The binder covers a patch on an acylphosphatase from Micrococcales where a glycine-rich loop runs into a helix, with a second loop alongside. Small nonpolar side chains and exposed backbone lie there among charged groups.

Target sequence: MSIRVHVLVRGAVQGVGFRAAAEHAARDAGVAGFVRNRTDGTLEAALEGERADVDRVLELLRTGPDGAHVTGVEVEQVPLRDERSFAVR

Starting binder: SVYRDALSLLDNIDRQNQAGNDLGDQAVFLRHQIKKVEGRISPEIHSLGLKLLAVLSKPTITEADRKRIAELIEELTKVVEAEKAAAQ

A model of the two together, with the target as the first chain:
Amino acid sequence: MSIRVHVLVRGAVQGVGFRAAAEHAARDAGVAGFVRNRTDGTLEAALEGERADVDRVLELLRTGPDGAHVTGVEVEQVPLRDERSFAVR
Amino acid sequence: SVYRDALSLLDNIDRQNQAGNDLGDQAVFLRHQIKKVEGRISPEIHSLGLKLLAVLSKPTITEADRKRIAELIEELTKVVEAEKAAAQ
């Protein structure tokens, strides 16, 4: 059963390879959605797929890649969009 | 395997490059991945990875740079595939 979550990641999270790390993790897990940098300095993502797969990508988002410093993560379950790919915006 | 991970990473870079997207995060991520695996990859893969990193790291990516990136990805993919096959 698929779920979709909307995620906001706060901290030193831009310019540190985070979008590329998220893309790599999401595609490896078969998780659809997107990742982007917001103008307020946060990283925004949507993750859609099987719960276990989404949870694996979420764990990356909570930890961040080398060089990142994550200070907060907000997660909200949202309606499915039936996406089949993962985009870096 | 290190080979499968490398091929996946190259595919992601290729996709972003062909779309004309900003490659800054790809450059940072590639640098960390090269360091993470440098003891487990051949000198040829390492050398080509560093060449790719150098182009990705430019402050401004021109159309000529994007062509060079695509060529380096193609070359590196072939080397990784060949070494993966030889290791099996």

The binder's first helix faces the target's E23, H24 and R27, while its second lies across V16 to H24 and reaches D66. All structures and effects here are computed by modelling, and none is measured. Each step alters the working design, the best one so far.

Step 1 changes N to T at position 12 and V to I at position 28. N12 rests against the target's E23, and V28 against V16 and G17. Is this variant a downgrade?

Prediction: Yes, a large one. The model cannot place it reliably. Threonine branches close to the backbone and isoleucine adds bulk, so either might disturb the fit.

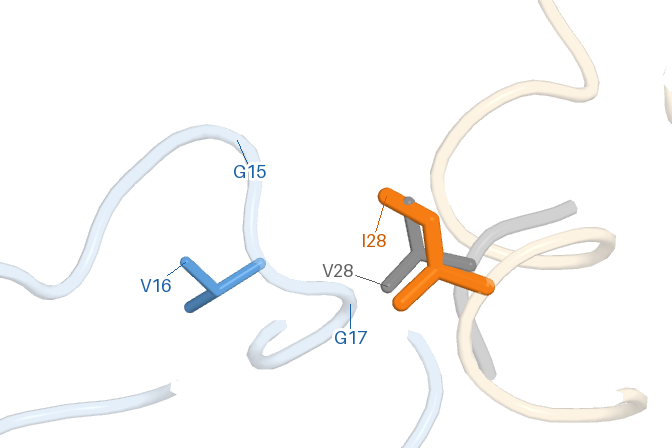
V to I at position 28 near the target's V16 and G17, with the old side chain gray, the new one orange and target residues blue. These views use one predicted model apiece and draw its polar contacts as dashes; the discussion ignores those that don't recur across predictions.

Step 2 changes L to Y at position 9 and Q to S at position 16. L9 grazes the target's H24, while Q16 hydrogen-bonds to E23 and touches V88. Does this affect binding at all?

Prediction: Yes, it weakens it greatly. No dependable pose emerges. Serine is probably too short to reach E23, and tyrosine may crowd H24.

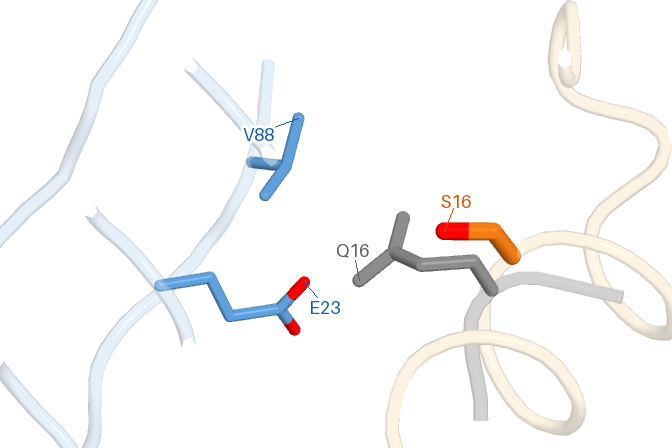
Q to S at position 16, with the target's E23 and V88.

Step 3 changes N to D at position 21 and F to D at position 29. N21, in a loop, brushes the target's V88, and F29 covers A20, A21 and H24. Does that make a better or a worse binder?

Prediction: A much worse binder. Its placement is uncertain. A likely cause is that a small charged group, which prefers water, replaces a ring suited to covering alanines.

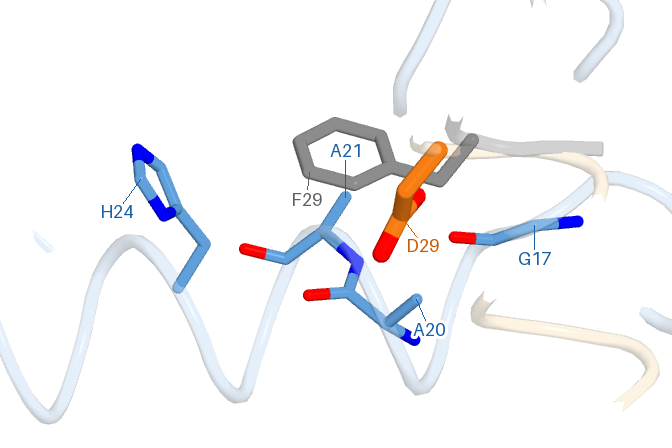
F to D at position 29, superimposed on the earlier pose by the target's A20, A21 and H24.

Step 4 changes D to N at position 5 and L to M at position 9. Both original residues make only glancing contact with the target's H24. Does the binder now attach better?

Prediction: Yes, it attaches better. M9 settles against H24, while N5 still only skims it. Flexible methionine may fit the ring more closely, and losing a negative charge may also help. Both substitutions enter the working design.

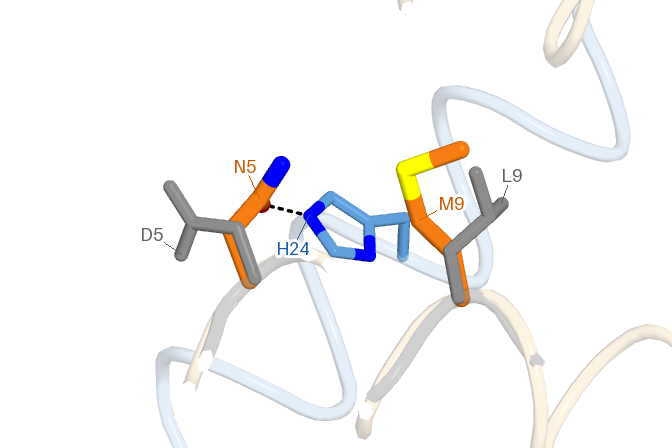
D to N at position 5 and L to M at position 9, beside the target's H24.

Step 5 changes N to T at position 12 and H to K at position 46. In the working design, N12 lies against the target's E23 and hydrogen-bonds to R27. H46, in the third helix, has no lasting target contact. Should this count as a downgrade?

Prediction: Yes, a severe one. The model finds no convincing arrangement. Position 12 is the likelier cause, since threonine lacks the amide that reaches R27.

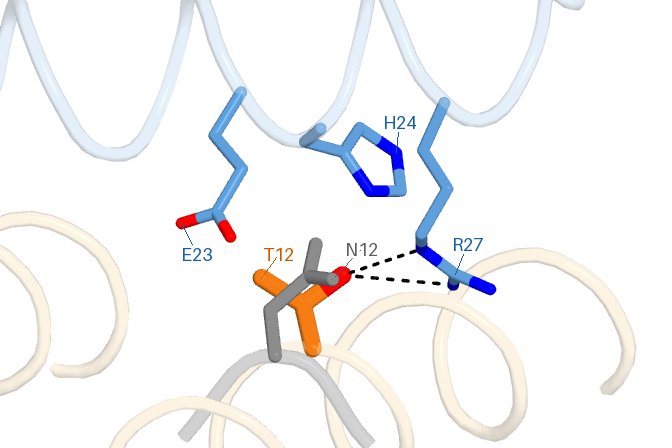
N to T at position 12, with the target's E23, H24 and R27.

Step 6 changes N to T at position 12 and Q to H at position 26. N12 contacts the target's E23 and R27, while Q26, in the second helix, rests on A20 and hydrogen-bonds to E23. Do these substitutions do anything to binding?

Prediction: Yes, they weaken it sharply. The pose is unresolved. T12 is common to three poor variants, so this says little about histidine.

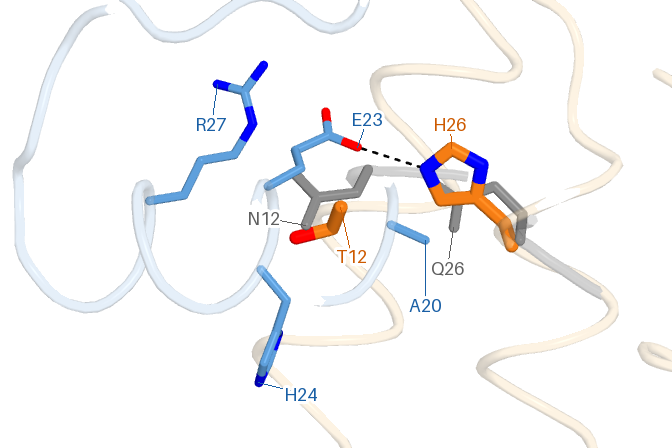
N to T at position 12 and Q to H at position 26, near the target's A20, E23 and R27.

Step 7 changes R to K at position 15 and F to Y at position 29. R15 forms a salt bridge with the target's E23 and leans on the similarly charged R27. F29 covers A20, A21 and H24. Is the result a better or a worse binder?

Prediction: A far worse binder. K15 loses the salt bridge and packing but stays near R27's positive charge. Y29 keeps the ring's contacts, while the binder's Q26 leaves A20. Lysine may keep the repulsion without the compensation, or the added hydroxyl may unsettle the fit.

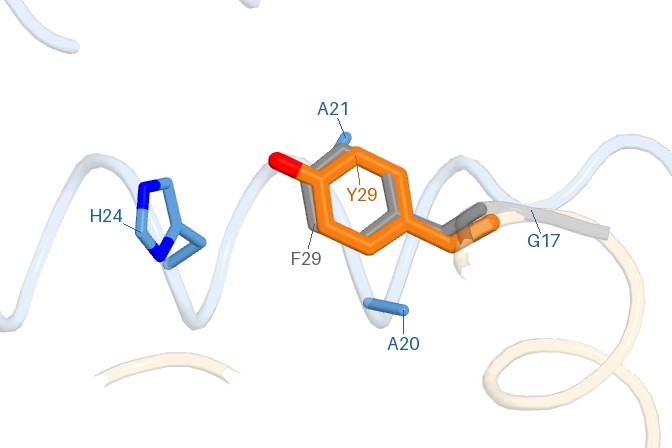
F to Y at position 29, over the target's A20, A21 and H24.

Step 8 changes Q to H at position 26 and K to R at position 36. Q26 contacts the target's A20 and E23, and K36 scarcely reaches D66. Does the binder attach better afterwards?

Prediction: Yes, it does. H26 preserves both the packing and the hydrogen bond, and R36 forms a salt bridge with D66. Arginine's broad charged tip plausibly explains the gain, although histidine may contribute. Both are carried forward.

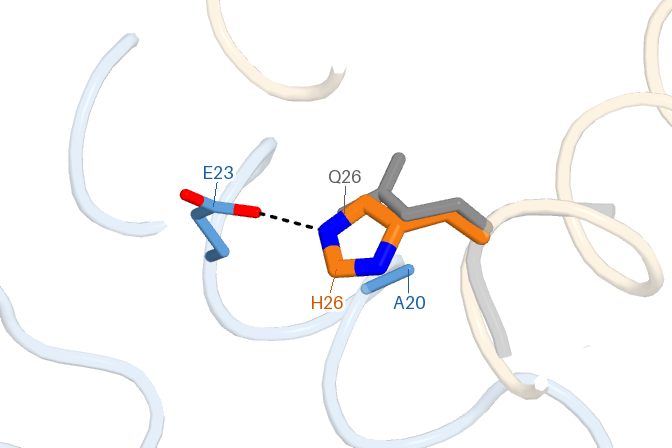
Q to H at position 26, with the target's A20 and E23.

Step 9 changes S to Y at position 8 and N to E at position 12. S8 just brushes the target's H24, and N12 contacts E23 and R27. Is this a downgrade from the working design?

Prediction: Yes, a steep one. No trustworthy complex results. Glutamate could pair with R27, but E23 may repel it, and tyrosine may need more room than serine leaves.

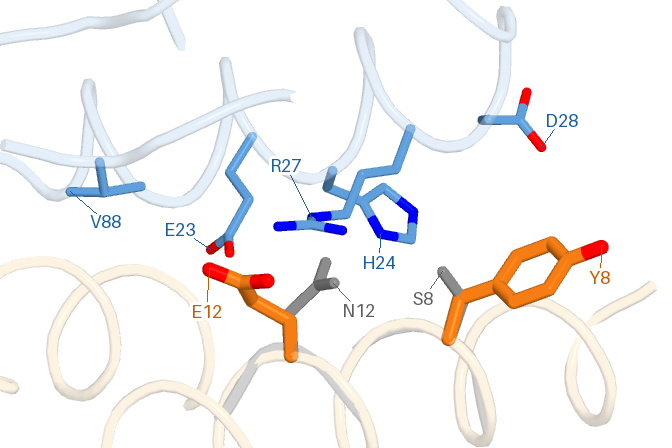
S to Y at position 8 and N to E at position 12, superimposed on the earlier pose near the target's E23, H24 and R27.

Step 10 changes N to S at position 12 and R to Y at position 15. N12 touches the target's E23 and hydrogen-bonds to R27, whose charge lies close to R15. Is binding affected?

Prediction: Yes, it is much weaker. The model cannot settle on a position. Any relief from repulsion is apparently outweighed, perhaps because serine falls short of R27 or tyrosine fits poorly.

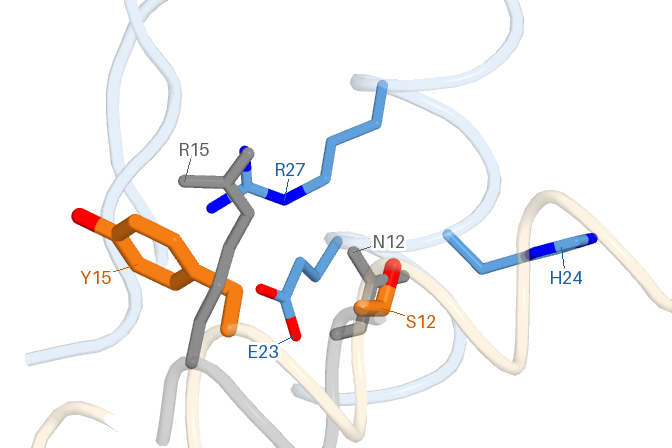
N to S at position 12 and R to Y at position 15, facing the target's E23 and R27.

Step 11 changes G to A at position 24 and V to I at position 28, both in the second helix. G24 has no regular target contact, and V28 sits on the target's V16 and G17. Is this a better or a worse binder?

Prediction: A better binder. I28 has the same partners as valine, and A24 makes no steady contact. Alanine may stabilize the helix, and isoleucine may fill the space more fully. Both are kept, which also suggests that T12 was the trouble in step 1.

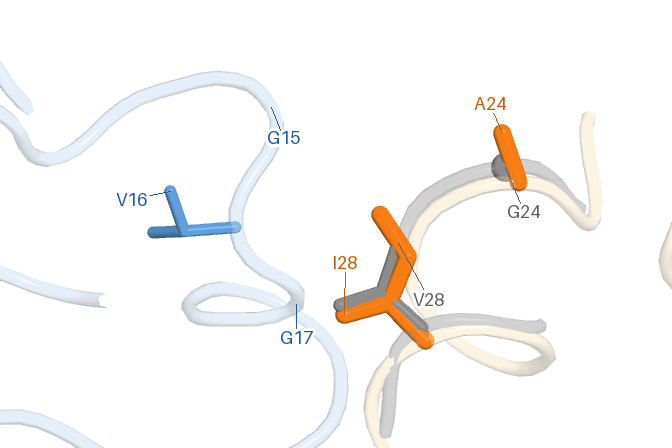
G to A at position 24 and V to I at position 28, near the target's V16 and G17.

Step 12 changes D to Q at position 25 and H to I at position 26. D25 nestles against the target's G17 and R19, forming a salt bridge with R19 and a hydrogen bond to its backbone. H26 contacts A20 and E23. Does attachment improve?

Prediction: No, it is far poorer. The binder has no reliable placement. Probably both polar interactions matter, as glutamine lacks the charge for R19 and isoleucine cannot hydrogen-bond to E23.

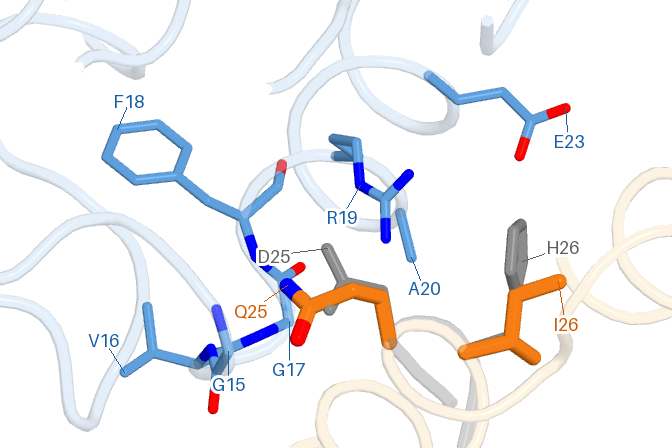
D to Q at position 25 and H to I at position 26, superimposed on the earlier pose by the target's R19, A20 and E23.

Step 13 changes D to E at position 25 and F to Y at position 29. D25 engages the target's G17 and R19, and F29 lies over A20, A21 and H24. Would you call this variant a downgrade?

Prediction: Yes, a large one. E25 keeps the salt bridge and hydrogen-bonds to the backbone of G17, F18 and R19, and Y29 adds a hydrogen bond to H24. However, the binder's D22 loses its salt bridge with R19. The longer acid may disturb that pairing, so extra hydrogen bonds need not mean a better fit.

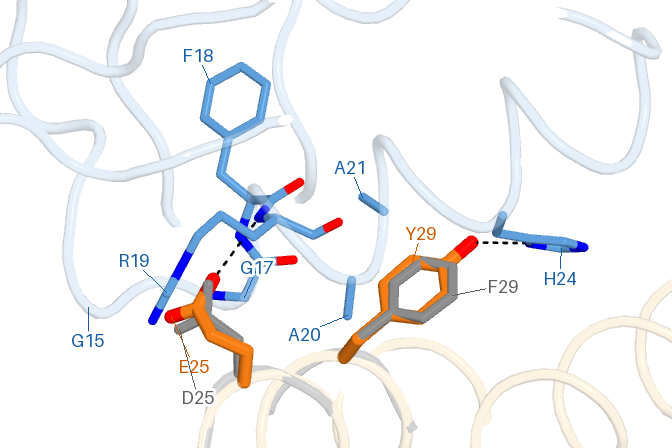
D to E at position 25 and F to Y at position 29, with the target's G17, F18, R19 and H24.

Step 14 changes N to D at position 5 and H to Q at position 26, restoring two starting residues. N5 now hydrogen-bonds to the target's H24, and H26 contacts A20 and E23. Does this do anything to binding?

Prediction: Yes, it weakens it substantially. The pose becomes uncertain. Both residues were compatible with the starting complex, so contacts alone do not explain a loss this large.

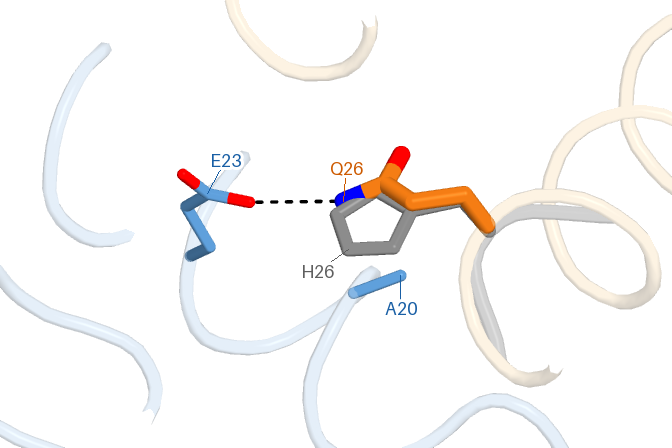
H to Q at position 26, beside the target's A20 and E23.

Step 15 changes N to D at position 5 and D to E at position 25. N5 bonds to the target's H24, and D25 to R19. Does a better or a worse binder result?

Prediction: A much worse binder. D5 loses the hydrogen bond and sits near the target's negatively charged D28. E25 again gains backbone bonds while the binder's D22 parts from R19. Repulsion and the lost salt bridge may both contribute.

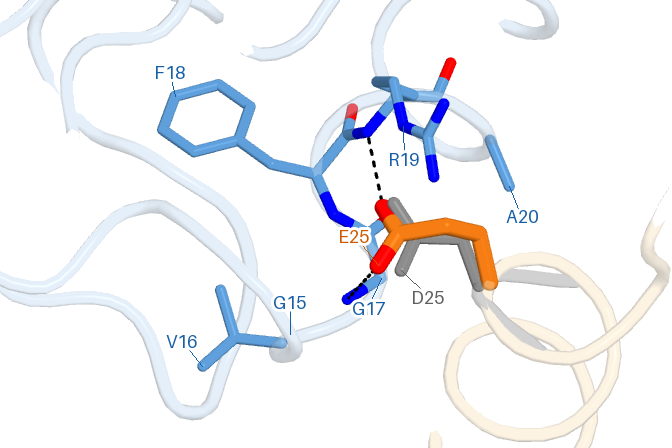
D to E at position 25, against the target's G17, F18 and R19.

Step 16 changes H to E at position 26 and F to Y at position 29. H26 contacts the target's A20 and E23, and F29 covers A20, A21 and H24. Does the binder attach better than before?

Prediction: No, far less well. It moves to another surface, where E26 pairs with the target's R36 and R38, and Y29 touches L8 and R38 and hydrogen-bonds to D40. Repulsion between E26 and the target's E23 may disfavor the original site.

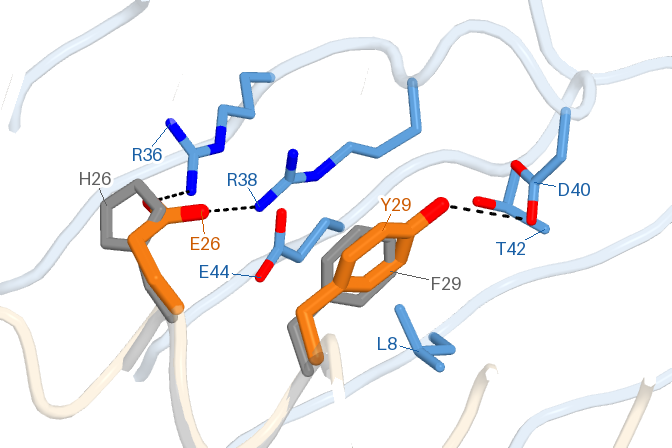
H to E at position 26 and F to Y at position 29, with the designs superimposed near the target's L8, R36, R38 and D40.

Step 17 changes H to Y at position 32 and R to L at position 36. H32 rests on the target's D66 and hydrogen-bonds to its backbone, while the binder's R36 pairs with its charge. Is this a downgrade?

Prediction: Yes, a major one. No credible pose is found. Leucine cannot form the salt bridge, and tyrosine may be too long for the backbone bond.

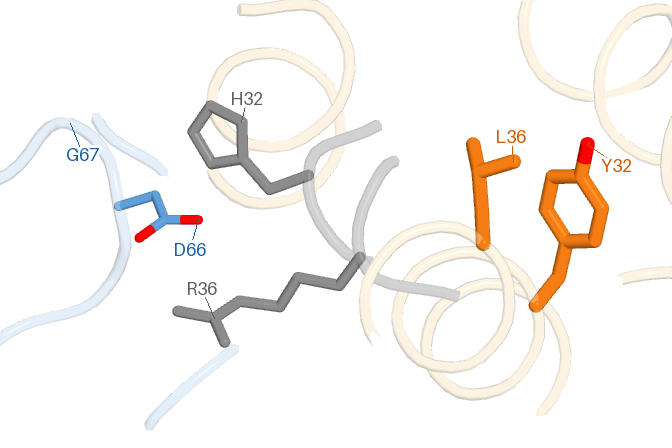
H to Y at position 32 and R to L at position 36, superimposed on the earlier pose by the target's D66 and G67.

Step 18 changes N to G at position 12 and H to R at position 32. N12 contacts the target's E23 and R27, and H32 holds D66. Does binding change?

Prediction: Yes, it weakens greatly. G12 hardly reaches E23 and loses R27. R32 keeps the D66 contacts and adds a backbone bond to V16, and D25 gains one to G17. Yet the binder's Q16 and R36 lose their bonds to E23 and D66. Glycine may loosen the first helix, while R32 may compete with R36.

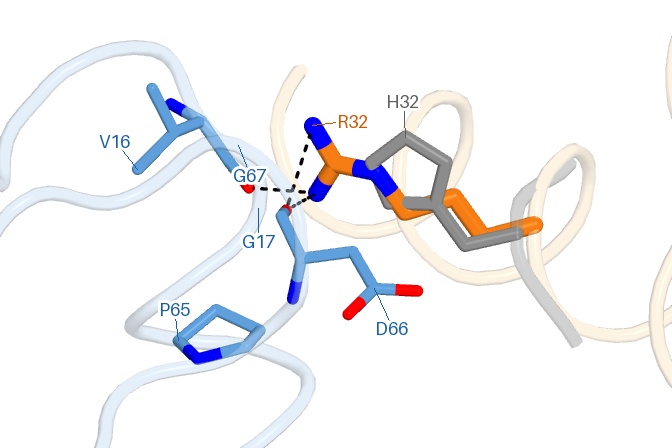
H to R at position 32, among the target's V16, P65 and D66.

Step 19 changes N to T at position 12 and T to S at position 62. N12 touches the target's E23 and bonds to R27, while T62 lies in a loop with no persistent target contact. Is the binder better or worse?

Prediction: Far worse. Again the model cannot place it. With so mild a second substitution, losing asparagine is the most plausible cause.

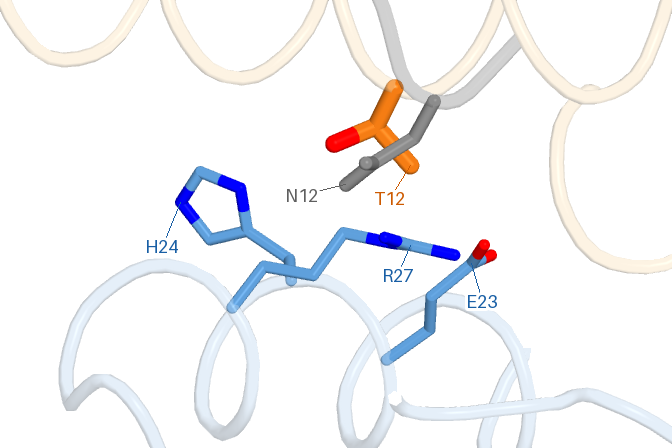
N to T at position 12, alongside the target's E23, H24 and R27.

The best design overall comes from step 11 and combines the substitutions of steps 4, 8 and 11. It is predicted to bind far better than the start, with a confidently modelled interface.

Final binder: SVYRNALSMLDNIDRQNQAGNDLADHAIFLRHQIKRVEGRISPEIHSLGLKLLAVLSKPTITEADRKRIAELIEELTKVVEAEKAAAQ

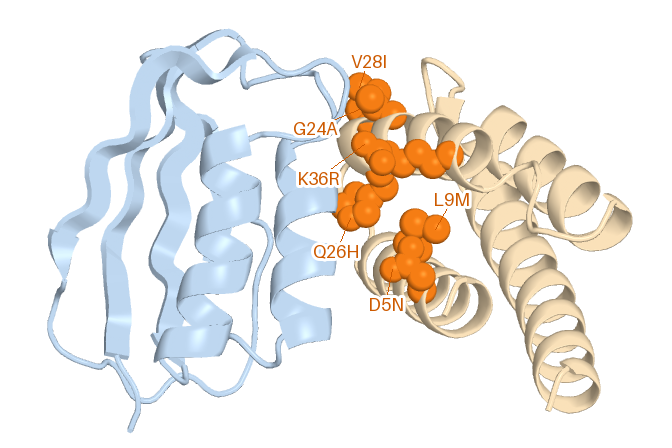
The whole final complex, with the target pale blue, the binder pale orange and side chains that differ from the start as orange spheres.

On the binder's first helix, the predictions favor neutral amides: N5 for the target's H24, N12 for E23 and R27, and Q16 for E23. Every variant lacking N12 fares much worse, as do both that replace R15. M9 accompanies a gain, although its packing on H24 is not among the final contacts.

Further along the binder, they favor D22 and the short acid D25 for the target's R19, and a hydrogen-bonding H26 for A20 and E23. Nonpolar I28 and F29 cover V16, G17, A20, A21 and H24, with A24 possibly steadying their helix. H32 and R36 hold the backbone and charge of the target's D66.

The predictions argue against acids at binder positions 5, 12 and 26, near the target's own acids, against a longer side chain at 25, and against tyrosine or aspartate at 29. Because substitutions always come in pairs, each single preference remains an inference.